The target is the RNA polymerase subunit sigma-70 from Pseudomonadota, or possibly one domain of it.

Target sequence: MKNNDMRKELAQLGGGAHTLAIQILGNSDDAADAVHDAFVKVLARPEGFDRSRGALKPWFLRVVRNRCIDLLRKRPQVAELSDSGYVNSDPIDPGPVPDQYLEIQERDQQLASALTKLSVDQRQIVVLRDYLDLPYAEIADVLGTAPGTVMSRLHRARLALREALGGSDDE

The site is mostly helical, combining a hydrophobic patch (Leu111, Val126, Tyr131, Leu161), several arginines (Arg129, Arg158, Arg162) and a stretch around Pro135 and Tyr136. The binder is a nanobody, numbered sequentially rather than by an antibody scheme.

Starting binder: QVQLQESGGGLVQAGGSLRLSCAASGSVTSRSDMGWYRQAPGKQREFVAISYDTGAYYAGSVKGRFTISRDNAKNTVYLQMNSLEPEDTAVYYCNVYRGFLEYWGQGTQVTVSA

All structures and binding changes here are computed, not measured. Each mutant is compared with its parent, the best design so far.

## Mutant 1

How would you describe the impact of Tyr57Asn+Phe100Ser on binding?

Prediction: Strongly negative. In the parent, Tyr57 in CDR2 rests against the target's Ser152 and His155, while Phe100 in CDR3 fills the hydrophobic patch. The mutant has no reliable pose. Small polar side chains probably cannot replace these rings, though either loss could be responsible.

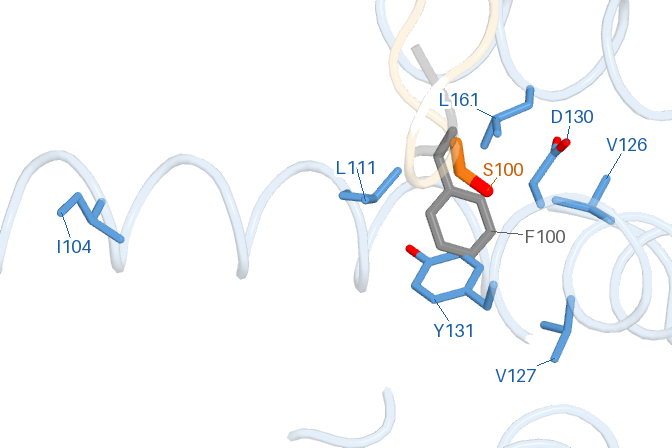
Phe100Ser near the target's Leu111, Val126, Tyr131 and Leu161, with the old side chain gray, the new one orange and target residues blue. In every panel, a dashed line is a polar contact in that particular model; the discussion ignores those that don't recur across predictions.

## Mutant 2

Does Arg31Ile+Ile50Val loosen the binder's hold?

Prediction: No, the hold becomes firmer. Arg31 in CDR1 hydrogen-bonds with the target's Arg129 and Asp133, whereas Ile31 makes no lasting contact. In CDR2, Val50 settles against the target's Met151, which Ile50 only grazed. Some packing elsewhere disappears, so contacts alone do not explain the gain. Removing a positive charge near Arg129 may help, but neither mutation is tested alone. This mutant becomes the parent.

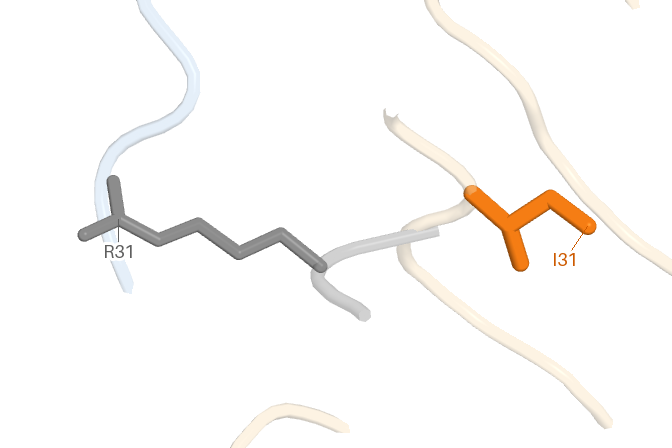
Arg31Ile, with the old binder laid onto the new pose and no target residue close enough to draw.

## Mutant 3

True or false: with Tyr97Gln, the binder binds less well than its parent.

Prediction: True, far less well. Tyr97 in CDR3 lies against the target's Arg158; with glutamine, no dependable pose emerges. An aromatic face suits arginine's flat, charged end, and a flexible amide is probably a poor substitute.

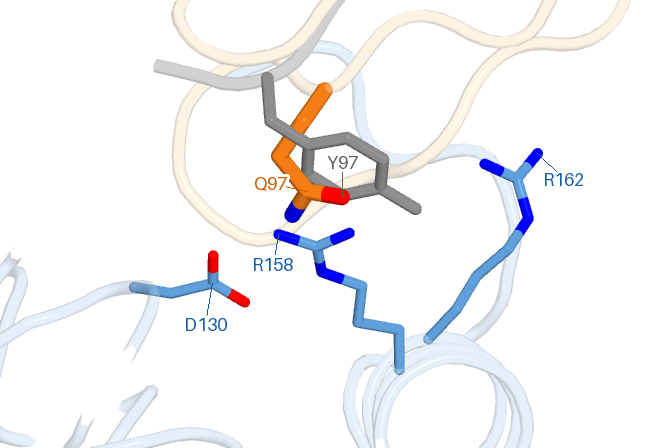
Tyr97Gln beside the target's Asp130, Arg158 and Arg162.

## Mutant 4

What does Asp53Met+Gly99Tyr do to binding strength?

Prediction: It falls sharply. Asp53 in CDR2 forms a salt bridge with the target's Arg129 and a hydrogen bond to the Tyr136 backbone, while Gly99 in CDR3 skims the target's Asp130. The mutant's placement is uncertain. Methionine cannot form that bridge, and tyrosine may crowd the loop.

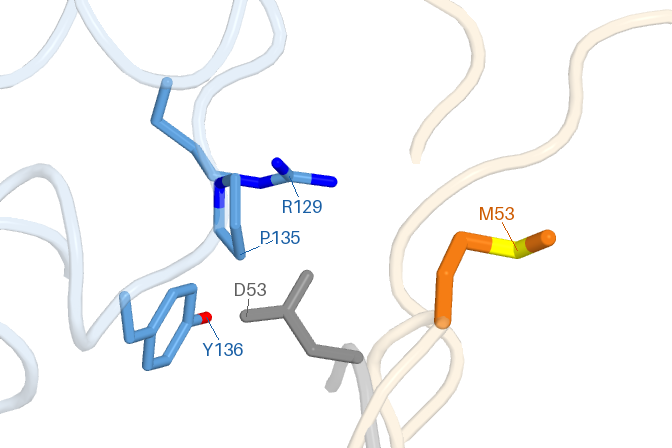
Asp53Met beside the target's Arg129, Pro135 and Tyr136.

## Mutant 5

Is Ile31Gly+Asp53Glu enhancing, neutral or detrimental for affinity?

Prediction: Detrimental. Gly31 gains a backbone hydrogen bond to the target's Arg129, and Glu53 keeps the aspartate's interactions while adding contact with Tyr136. However, the binder's Val50 and Tyr57 leave Met151, and its Asp33 stops packing against Tyr136. These losses may outweigh the new contacts, including some at His155 and Arg162.

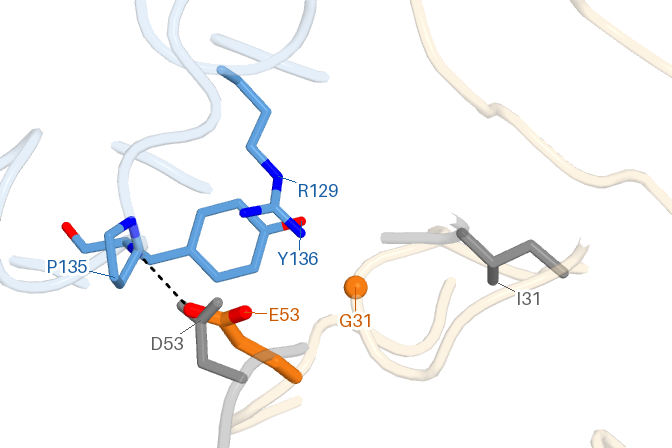
Asp53Glu and Ile31Gly with the target's Arg129, Pro135 and Tyr136.

## Mutant 6

How would you describe the impact of Asp33Tyr+Glu102Ser?

Prediction: Strongly negative. Asp33 in CDR1 bridges the target's Arg129 and Arg158 and hydrogen-bonds to Tyr136; Glu102 in CDR3 pairs with Arg162. No convincing pose remains, plausibly because both acids facing these arginines are gone.

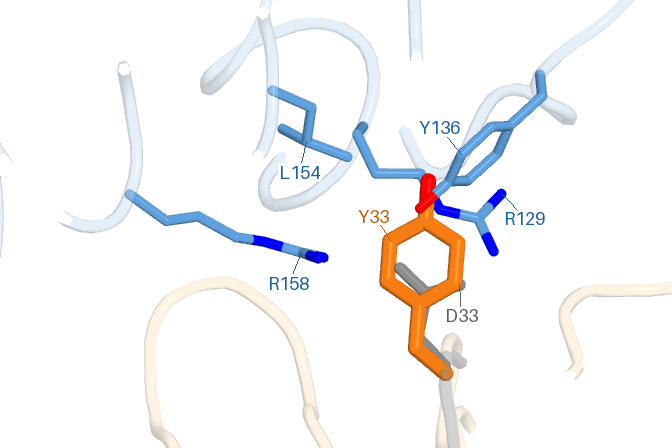
Asp33Tyr, laid onto the parent's pose, near the target's Arg129, Tyr136 and Arg158.

## Mutant 7

Does Asp53Glu+Tyr97Asp weaken the binder's grip?

Prediction: Yes, greatly. The mutant cannot be placed with confidence. Glu53 was compatible with a pose in mutant 5, so suspicion falls on losing the Tyr97 ring against the target's Arg158. An opposite charge is apparently not enough here.

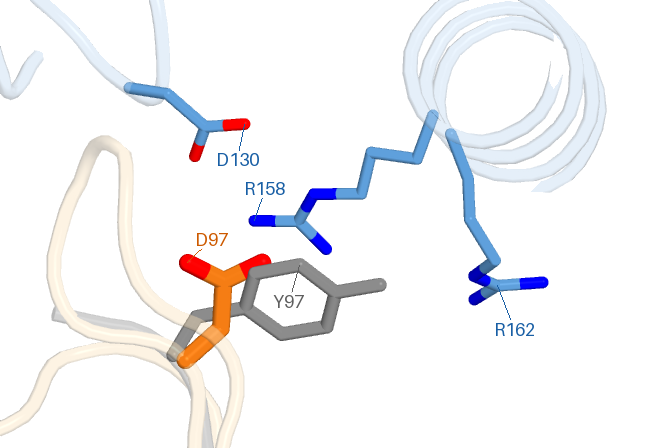
Tyr97Asp, laid onto the parent's pose, near the target's Asp130, Arg158 and Arg162.

## Mutant 8

True or false: with Tyr52Asp, the binder binds less well than its parent.

Prediction: False; it binds far better. Tyr52 in CDR2 simply leaned on the target's Tyr136. Asp52 keeps that contact, adds Pro135 and hydrogen-bonds to the Tyr136 backbone. The binder's Val50 and Tyr57 now also meet Tyr136, and Thr54 meets Pro135, although Asp53 loses its salt bridge and Val50 leaves Met151. A short hydrogen-bond acceptor seems to let CDR2 nestle around this stretch. This mutant becomes the parent.

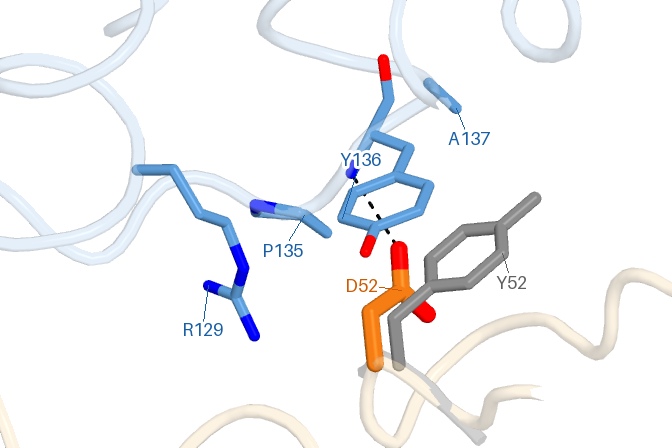
Tyr52Asp near the target's Pro135 and Tyr136, with the old binder laid onto the new pose.

## Mutant 9

What does Tyr57Arg+Phe100Asp do to binding strength?

Prediction: It drops steeply. The parent's Tyr57 covers the target's Tyr136, Pro147 and Met151, and Phe100 occupies the hydrophobic patch. With both charged, no trustworthy pose is found. Burying charges on these largely nonpolar surfaces is probably costly.

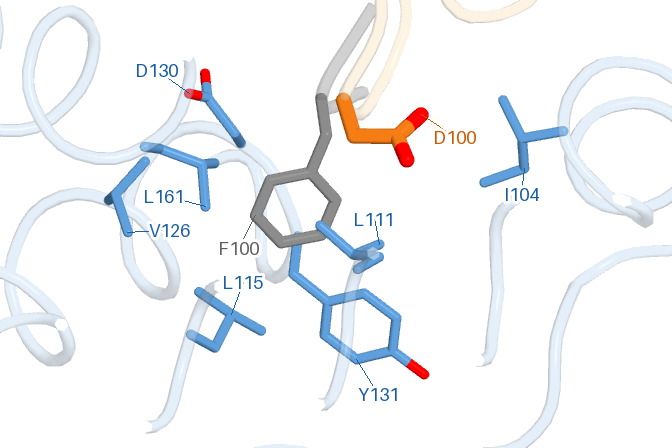
Phe100Asp, laid onto the parent's pose, near the target's Leu111, Val126, Tyr131 and Leu161.

## Mutant 10

Is Asp33Gln enhancing, neutral or detrimental for affinity?

Prediction: Highly detrimental. This mutation alone leaves the pose unresolved. Glutamine can hydrogen-bond but cannot form salt bridges with the target's Arg129 and Arg158, suggesting that the charge matters.

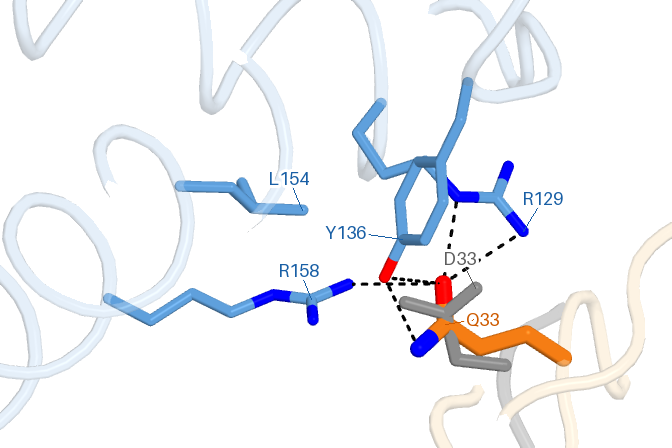
Asp33Gln among the target's Arg129, Tyr136 and Arg158.

## Mutant 11

How would you describe the impact of Ser32Lys?

Prediction: Strongly negative. Both serine and lysine at this CDR1 position only brush the target's Arg129 and Asp133, so contacts do not explain the drop. A positive charge near Arg129 may be unwelcome.

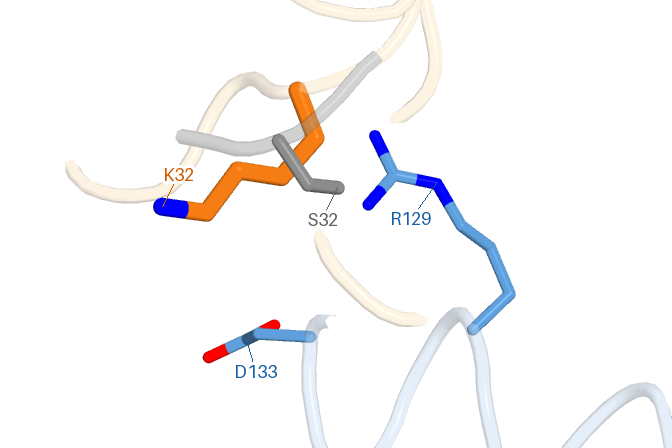
Ser32Lys near the target's Arg129 and Asp133.

## Mutant 12

Does Asp33Tyr loosen the binder's hold?

Prediction: Yes, greatly. Even with the binder's Glu102 intact, no reliable pose emerges. Like glutamine, tyrosine lacks the charge to pair with the target's Arg129 and Arg158, and its bulk may add strain.

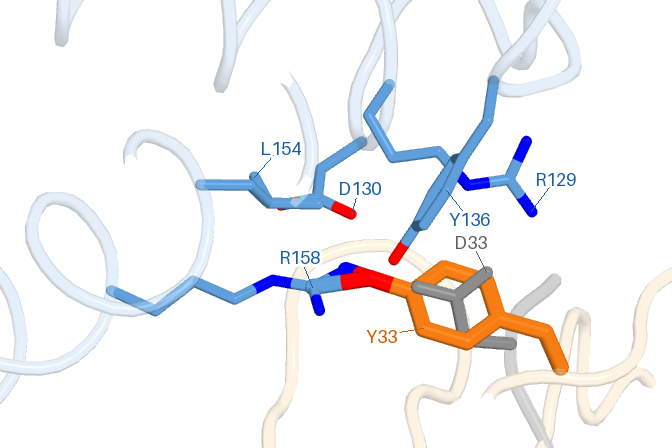
Asp33Tyr among the target's Arg129, Tyr136 and Arg158.

## Mutant 13

True or false: with Asp52Val+Gly99Ser, the binder binds less well than its parent.

Prediction: True, far less well. Val52 still touches the target's Tyr136 but loses the backbone hydrogen bond and Pro135. Ser99, like glycine, only skims Asp130. The pose shifts, and the binder's Asp53 regains its bridge to Arg129, apparently without compensating. Position 52 is the likelier cause, though it is not isolated.

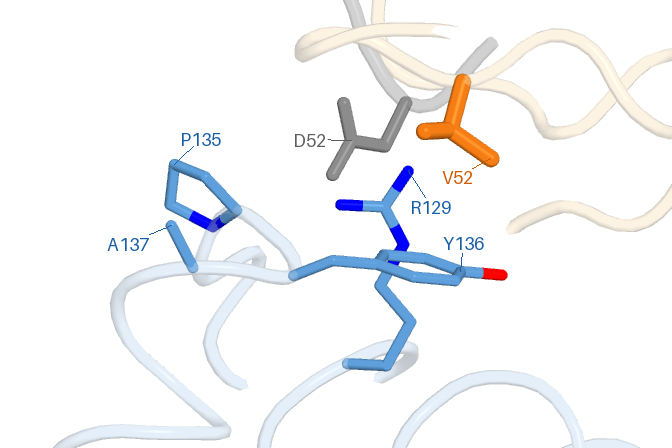
Asp52Val beside the target's Pro135 and Tyr136.

## Mutant 14

What does Asp33Tyr+Tyr57Phe do to binding strength?

Prediction: It decreases sharply. The salt-bridging Asp33 and the hydroxyl of Tyr57 are removed, and the pose is uncertain. Asp33Tyr was already very damaging alone, so this reveals little about Phe57.

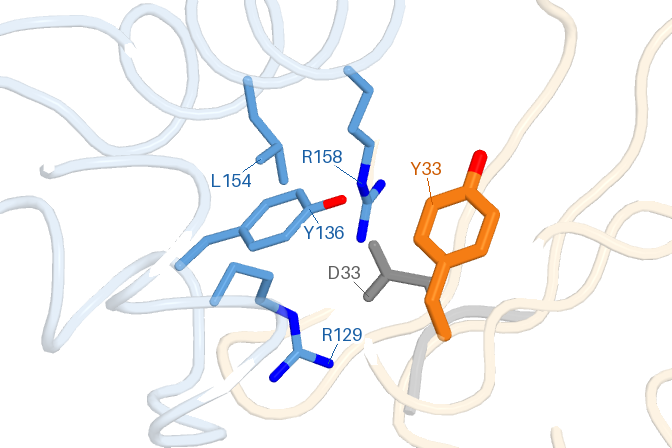
Asp33Tyr, laid onto the parent's pose, near the target's Arg129, Tyr136 and Arg158.

## Mutant 15

Is Asp52Asn+Leu101Ile enhancing, neutral or detrimental for affinity?

Prediction: Highly detrimental. Asn52 stays against the target's Tyr136 but loses Pro135 and the backbone hydrogen bond. In CDR3, Leu101 had no persistent contact and Ile101 merely grazes the target's Glu171. Asparagine is nearly aspartate's shape, which points to the charged carboxylate, although Ile101 may contribute.

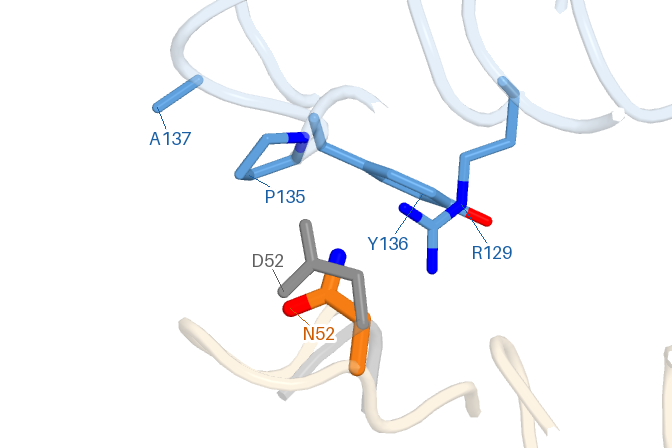
Asp52Asn beside the target's Pro135 and Tyr136.

## What this target wants

The best design is mutant 8, carrying Arg31Ile+Ile50Val+Tyr52Asp. It has a confidently modelled interface and is predicted to bind far better than the start.

Final binder: QVQLQESGGGLVQAGGSLRLSCAASGSVTSISDMGWYRQAPGKQREFVAVSDDTGAYYAGSVKGRFTISRDNAKNTVYLQMNSLEPEDTAVYYCNVYRGFLEYWGQGTQVTVSA

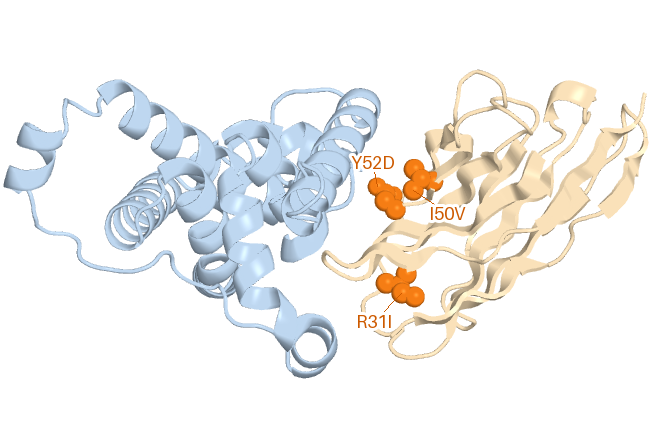
The final complex, with the target pale blue, the binder pale orange and side chains that differ from the start as orange spheres.

The predictions favor precisely placed acids on the binder: Asp33 between the target's Arg129 and Arg158, and Asp52 at the Tyr136 backbone. The binder's Glu102 also pairs with Arg162, though it is never changed alone.

They also favor aromatic rings: Tyr97 against the target's Arg158, Phe100 in the hydrophobic patch, and Tyr57 across Tyr136, Pro147 and Met151. The evidence for the last two comes only from paired mutations.

The changes to avoid, on these predictions, are neutral replacements for the binder's Asp33 or Asp52, lysine at position 32, and small polar or charged substitutes for those rings.